The target was a bacterial restriction modification system DNA specificity domain-containing protein.

Target sequence: MRDSDSKEILKYVEIGDVTRYGLITKFITGTIDELPTRGEYRIAEGDILMAINNSSRGTVVMTPKEFDGAICTSGFYVIRPKNADEGHLLWYTLRSEVCRKQIYYLAQTASQPELKKDGWETYFKIPFPVGKNRSQAIKESIAFQAHLSALLNADNYRWSL

Starting binder sequence: SSADLSDEQLEAAVEEVLREARAQGLDPSNVLVLVIFPDGEYHWYLPVLHDGEIVEIIEVEPN

The two are predicted to dock like this:
Amino acid sequence: MRDSDSKEILKYVEIGDVTRYGLITKFITGTIDELPTRGEYRIAEGDILMAINNSSRGTVVMTPKEFDGAICTSGFYVIRPKNADEGHLLWYTLRSEVCRKQIYYLAQTASQPELKKDGWETYFKIPFPVGKNRSQAIKESIAFQAHLSALLNADNYRWSL
Amino acid sequence: SSADLSDEQLEAAVEEVLREARAQGLDPSNVLVLVIFPDGEYHWYLPVLHDGEIVEIIEVEPN
């Protein structure tokens, strides 16, 4: 979903602005009229962004606080978690080898852009063991996001100029 | 969305996930299935098995 005041200055994130590990390393700013016109999504802290092209190979981002209210390219799938714990579960699950295989398969079978425009007419279908790994998966995602936040804060000097 | 998925499509998706779960060494009777739709909507399903066959699929919270 994309709504904005015509004078509001927004951050804009493309797939190429994100590392394979989900760290946003660069962005551009502008009003809605100045930013690229690709079908952009308004994102919030905690939103899960999933890049589905071959170059990203299933990069998964949990939107950091610094990008709350930003715009991202329609090249991302945006998932709004129902709550923070589910966001961490999604992040962990979507980084799984099963999910990466599904993305890779979809990219390989695309031969007619019109028929494969969404690439997602099939659904992602990912197993998660009942009761065994959910708490640990959440903890691992929390720890990983804290690590990324520390890296972003170390970089803030570059962005504050 | 889940509204776009027929009962047959959901069952086929769950069967595919259970097959993958077995390949990973997971117990298919003890697996949640995460389904994510093109619009970003997602749901968790619990397959109920009897003698290795799906007899019911229940939408659940993942807690």

All structures and changes in binding described here were predicted by computation, and none was measured.

## Pro62 to Tyr

The predicted outcome of mutating binder Pro62 to Tyr, compared with the starting design, was a wash. The loop proline had rested against target Glu86 and Leu89, with a hydrogen bond from its backbone to target Arg134. Tyrosine lost that bond and lay against target Leu89, Phe128 and Arg134, while binder Trp44 gained a hydrogen bond to target Glu86. These changes may have offset one another, and the starting sequence remained the working design.

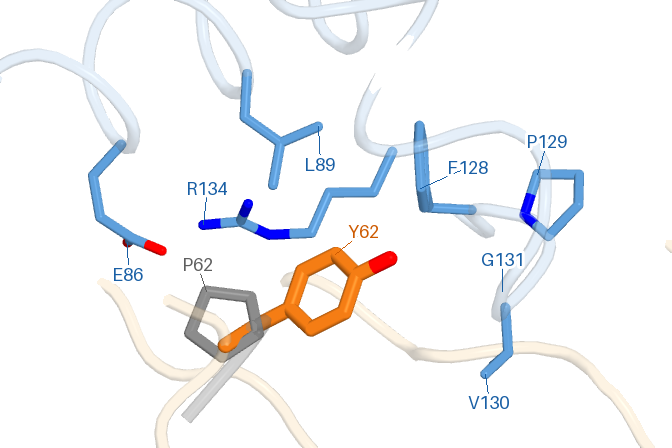
Binder Pro62 to Tyr, with the old side chain in gray, the new one in orange, and target residues including Glu86, Leu89, Phe128 and Arg134 in blue. Throughout, dashed lines are the polar contacts of just the one model drawn; some don't hold up in repeat predictions, and the text doesn't count them.

## Gly40 to Ile

The Gly40 to Ile variant was predicted to bind worse than the working design. This glycine, in the binder's second strand, had only grazed target Val78 and Ile79. The variant could not be placed reliably on the target, so a lack of room for the branched side chain was only a possible explanation.

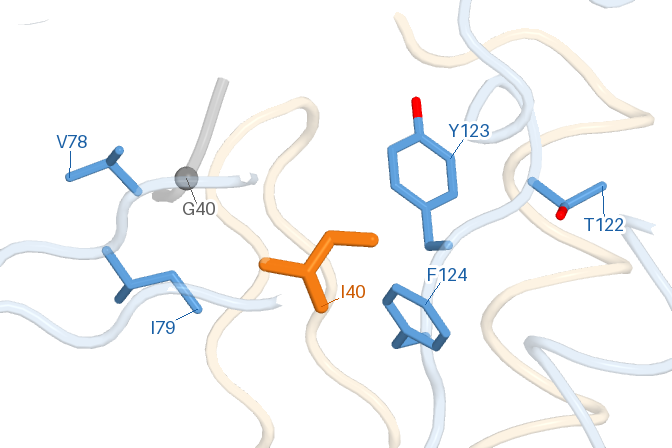
Gly40 to Ile, superimposed on the earlier pose, near target Val78, Ile79 and Phe124.

## Pro62 to Leu

With Pro62 mutated to Leu, modelled binding was essentially unaffected. Leucine retained the contact with target Glu86 but lost those with Leu89 and Arg134, and binder Trp44 again formed a hydrogen bond to target Glu86. Proline was kept, although both substitutions suggested that its particular contacts were replaceable.

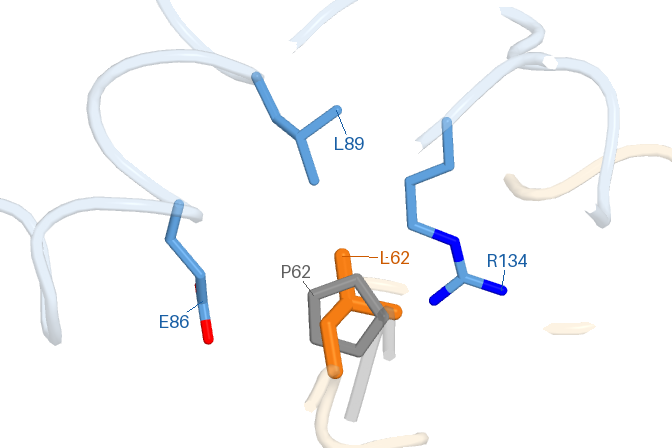
Pro62 to Leu beside target Glu86, Leu89 and Arg134.

## Val35 to Ile

Relative to the working design, Val35 to Ile gave a predicted gain in binding. At this position in the binder's first strand, both residues lay against target Tyr123, so the contacts did not explain the difference. The extra carbon may have filled the space more closely while preserving the β-branching that suits a strand. Ile35 was carried forward.

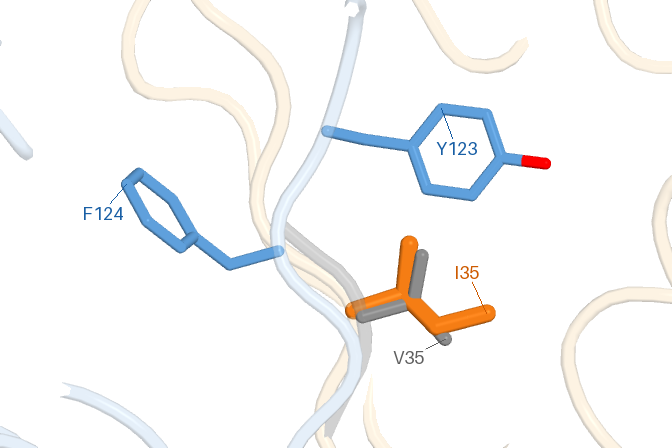
Val35 to Ile beside target Tyr123 and Phe124.

## Pro38 to Phe

The Pro38 to Phe variant was expected to bind far worse than the new working design. In the loop after the binder's first strand, proline had touched target Tyr77 and Thr122, whereas phenylalanine left the binding arrangement uncertain. The loop may have needed proline's rigidity, or the aromatic ring may have been too large.

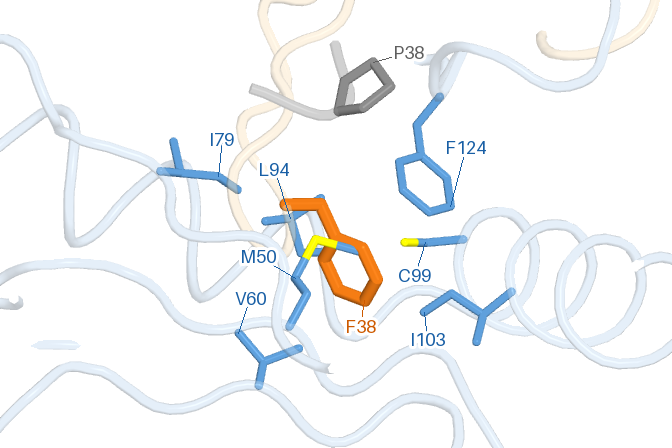
Pro38 to Phe, overlaid on the earlier pose, with target residues including Ile79, Leu94 and Phe124.

## Leu32 to Lys

With Leu32 mutated to Lys, computed binding was worse. This first-strand residue kept its backbone hydrogen bond with target Phe128 and its contact with Val130, but no longer lay against target Arg134. Leucine could plausibly cover the arginine's aliphatic stem, whereas lysine brought a like charge into its vicinity.

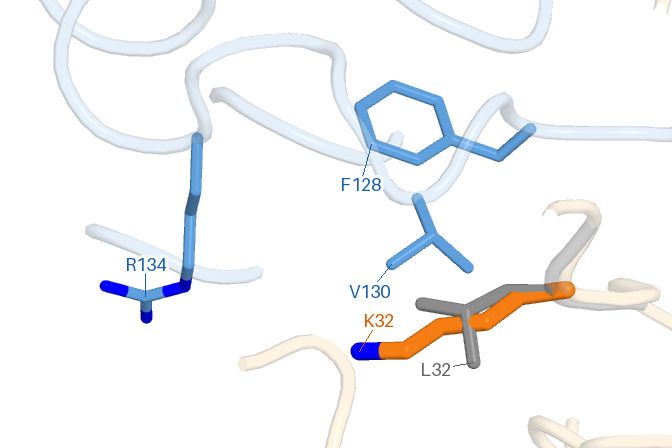
Leu32 to Lys beside target Phe128, Val130 and Arg134.

## Leu34 to Ile and Pro62 to Lys

Combining Leu34 to Ile with Pro62 to Lys produced a large predicted loss against the working design. Binder Leu34 had reached from the first strand to target Leu90, Thr93 and Ile126, pairing with the backbone of the last, while binder Pro62 had met target Glu86, Leu89 and Arg134. No dependable complex emerged for the variant. The earlier tolerance at position 62 cast suspicion on the altered branching at 34, but lysine near target Arg134 could also have contributed.

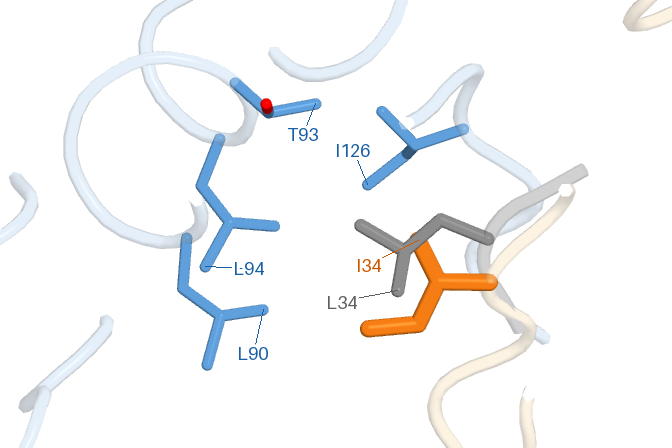
Leu34 to Ile among target Leu90, Thr93, Leu94 and Ile126.

## Val17 to Ala and Phe37 to Tyr

The variant carrying Val17 to Ala and Phe37 to Tyr was predicted to bind better. In the binder's helix, Ala17 kept valine's contact with target Lys125 but gave up target Pro127, which binder Ala21 now touched. In the first strand, Tyr37 lay against target Tyr123 as phenylalanine had, and binder Leu34 lost its packing against target Ile126. The helix may have settled more closely, or the new hydroxyl may have suited its surroundings; the two effects could not be separated. Both mutations entered the working design.

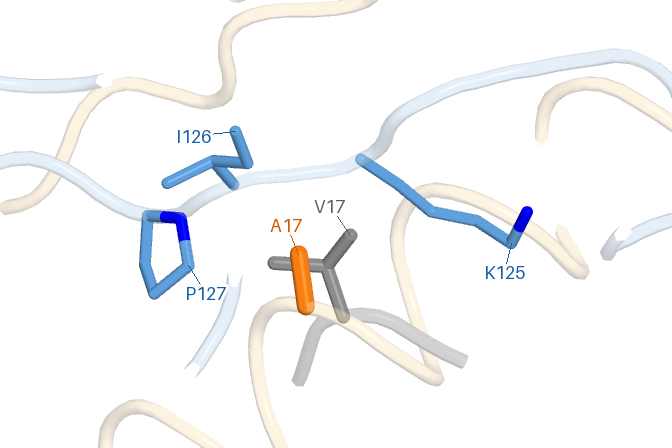
Val17 to Ala beside target Lys125, Ile126 and Pro127.

## Ala17 to Arg and Tyr37 to Arg

Under the mutations Ala17 to Arg and Tyr37 to Arg, modelled binding was far worse. The replaced residues had contacted target Lys125 and Tyr123, respectively, and the variant had no trustworthy placement. Bulk and positive charge beside the lysine, or loss of aromatic packing against the tyrosine, could each have been responsible.

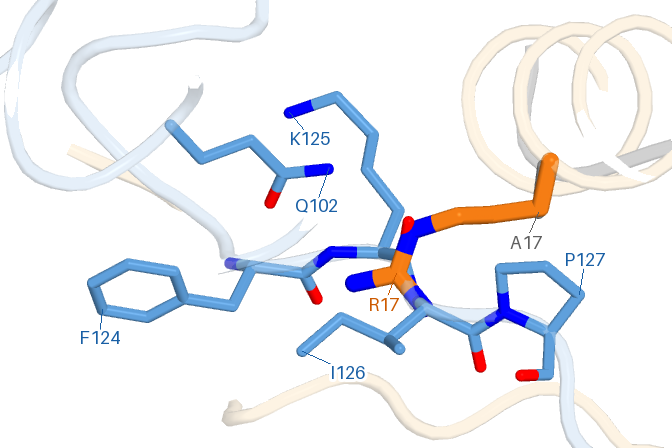
Ala17 to Arg, superimposed on the earlier pose, near target Gln102, Lys125 and Pro127.

## Ala13 to Leu

For Ala13 to Leu, the predicted outcome was a large gain over the working design. From the binder's helix, alanine had reached only target Lys125, whereas leucine also met Trp120 and Tyr123. Binder Ile36 additionally gained a contact with target Tyr77. The longer nonpolar side chain probably covered an aromatic patch that alanine had left open, and Leu13 was carried forward.

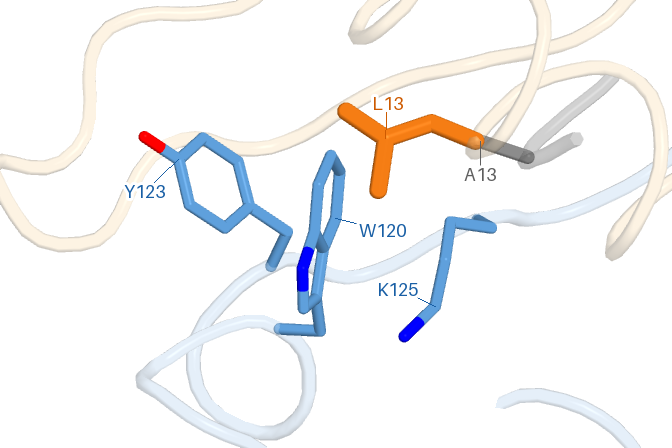
Ala13 to Leu among target Trp120, Tyr123 and Lys125.

## Leu26 to Asp

The Leu26 to Asp variant was expected to bind about as well as the working design, and was not adopted. This binder loop residue went from resting on target Pro129 to scarcely reaching it. Binder Val31 took up contact with that proline, perhaps in compensation, while binder Ile36 lost target Tyr77.

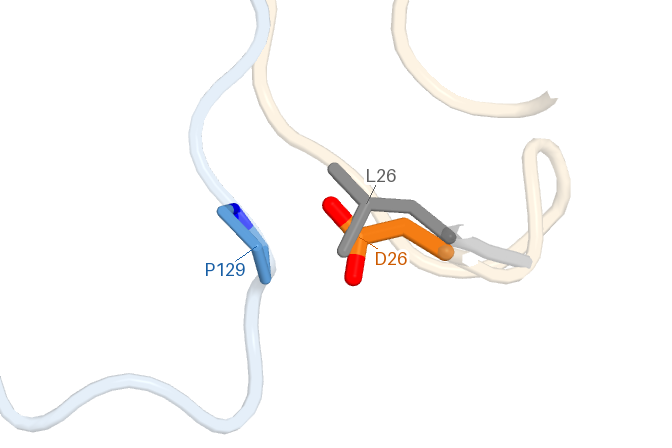
Leu26 to Asp beside target Pro129.

## Gln9 to Glu

With Gln9 mutated to Glu, computed binding was little changed. Glutamine in the binder's helix had only brushed target Trp120; glutamate packed against it, as did binder Leu5, but binder Ile36 lost target Tyr77. The added contacts apparently brought no net benefit, and Gln9 was retained.

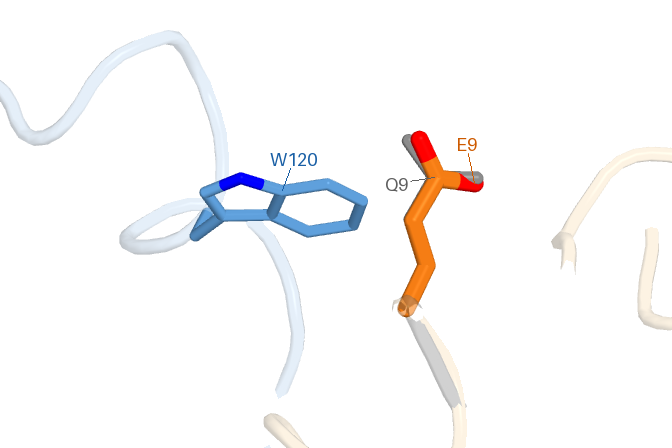
Gln9 to Glu beside target Trp120.

## Ile36 to Trp

Compared with the working design, Ile36 to Trp brought a large predicted loss. This first-strand isoleucine had nestled among target Tyr77, Ile79, Leu94 and Phe124, with a backbone hydrogen bond to the last. The tryptophan variant could not be positioned with confidence, consistent with a hydrophobic pocket too small for an indole ring.

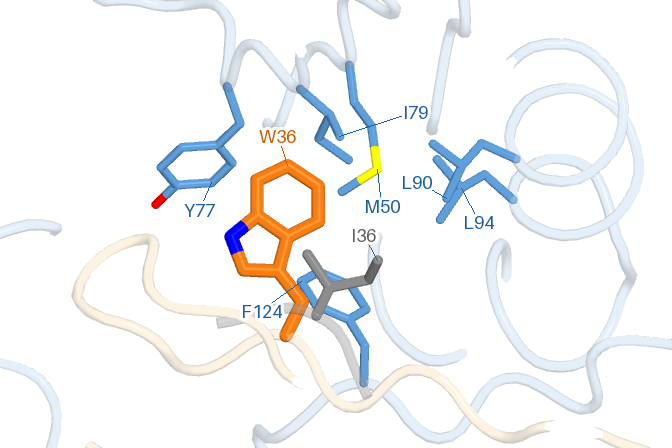
Ile36 to Trp among target residues including Tyr77, Ile79, Leu94 and Phe124.

## Ile36 to Phe

The Ile36 to Phe variant was also predicted to bind far worse. Phenylalanine preserved isoleucine's partners and backbone hydrogen bond, but contacts shifted elsewhere. Binder Pro38 exchanged target Thr122 for Leu115 and Lys116, binder Glu20 and Tyr42 lost target Pro127 and Pro81, respectively, and binder Leu5 gained target Trp120. Accommodating the ring may have disturbed the surrounding interface, so both aromatic variants pointed to a size limit. Ile36 stayed.

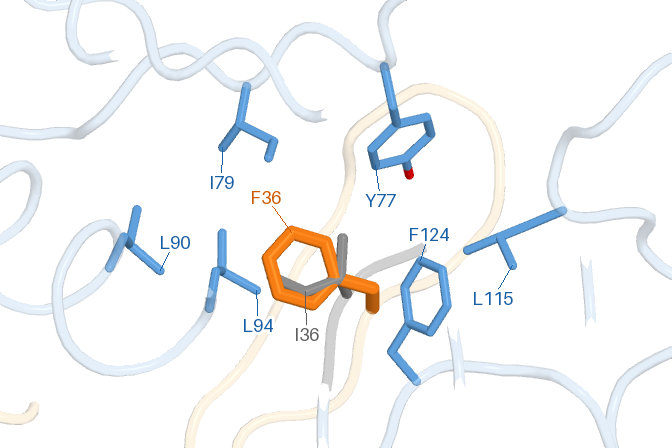
Ile36 to Phe among target residues including Tyr77, Ile79, Leu94 and Phe124.

## Leu5 to Ile and Tyr37 to Gln

Under Leu5 to Ile together with Tyr37 to Gln, modelled binding was worse. Both binder positions, in the N-terminal loop and first strand, still touched target Tyr123. Binder Tyr42 gained packing against target Lys82, and binder Ile36 lost target Tyr77. Removing the ring at 37 was a plausible cause, as in the arginine variant, but neither variant isolated that change.

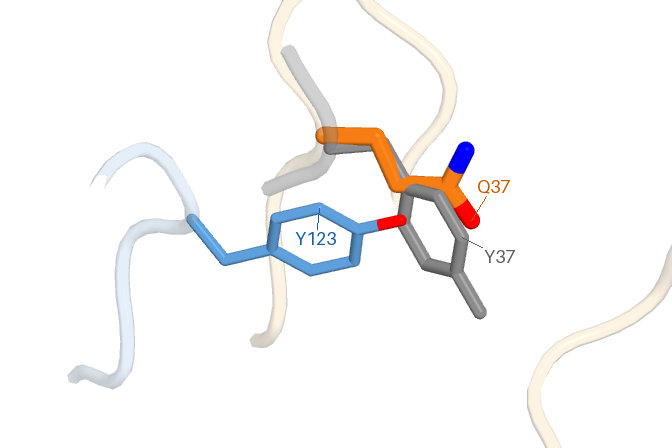
Tyr37 to Gln beside target Tyr123.

## Glu16 to Trp

For Glu16 to Trp, the predicted result was a draw with the working design. This helix position lost its salt bridge to target Lys125, but tryptophan still lay against the lysine and also reached target Val98, Gln102 and Trp120. Binder Leu34 regained its packing against target Ile126. The wider contact may merely have repaid the lost charge pair, and Glu16 was kept.

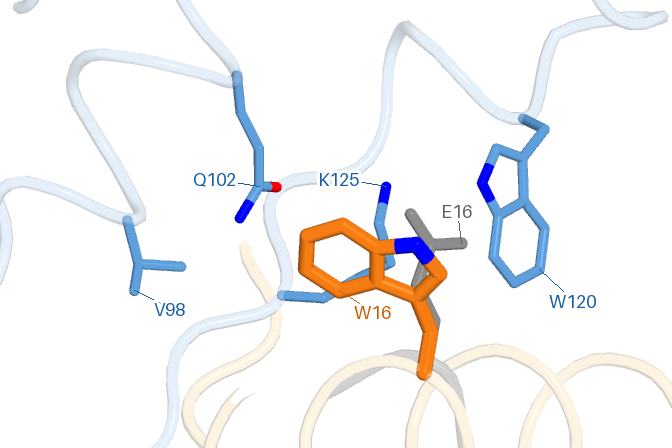
Glu16 to Trp among target Val98, Gln102, Trp120 and Lys125.

## The final design and the target's preferences

The best design combined Ala13 to Leu, Val17 to Ala, Val35 to Ile and Phe37 to Tyr. It was predicted to bind far better than the starting design, with a confidently modelled interface.

Final binder sequence: SSADLSDEQLEALVEEALREARAQGLDPSNVLVLIIYPDGEYHWYLPVLHDGEIVEIIEVEPN

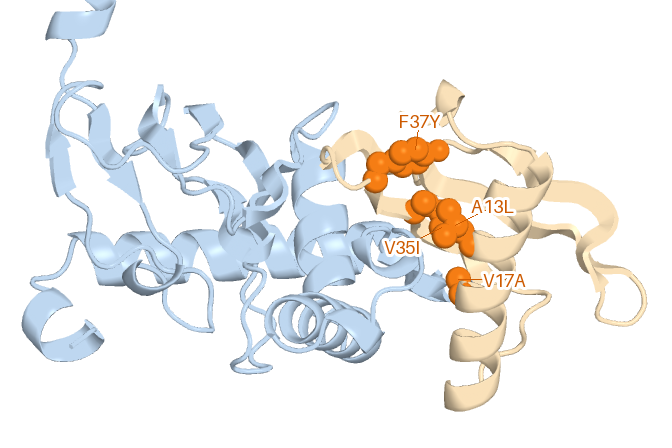
The final complex, with the target in pale blue, the binder in pale orange, and side chains that differ from the start as orange spheres.

The predictions favored a binder whose residues 30, 32, 34 and 36 paired backbone to backbone with target Val130, Phe128, Ile126 and Phe124. Along this segment they preferred leucine at 32 and isoleucine at 35 and 36, with less direct support for leucine at 34 and an aromatic ring at 37, facing target Tyr123. Binder Tyr42 and Trp44 covered the target helix from Glu86 to Thr93, although neither was varied.

In the binder's helix, the clearest preference was for leucine at 13, against target Trp120, Tyr123 and Lys125; alanine at 17 was favored in combination with Tyr37. Binder positions 9, 16, 26 and 62 tolerated the single mutations tried without benefiting. The predictions argued against aromatic bulk at 36, large replacements for Pro38 or Gly40, lysine at 32, and arginines together at 17 and 37. Overall, they favored nonpolar side chains sized to the available space around an intact strand pairing.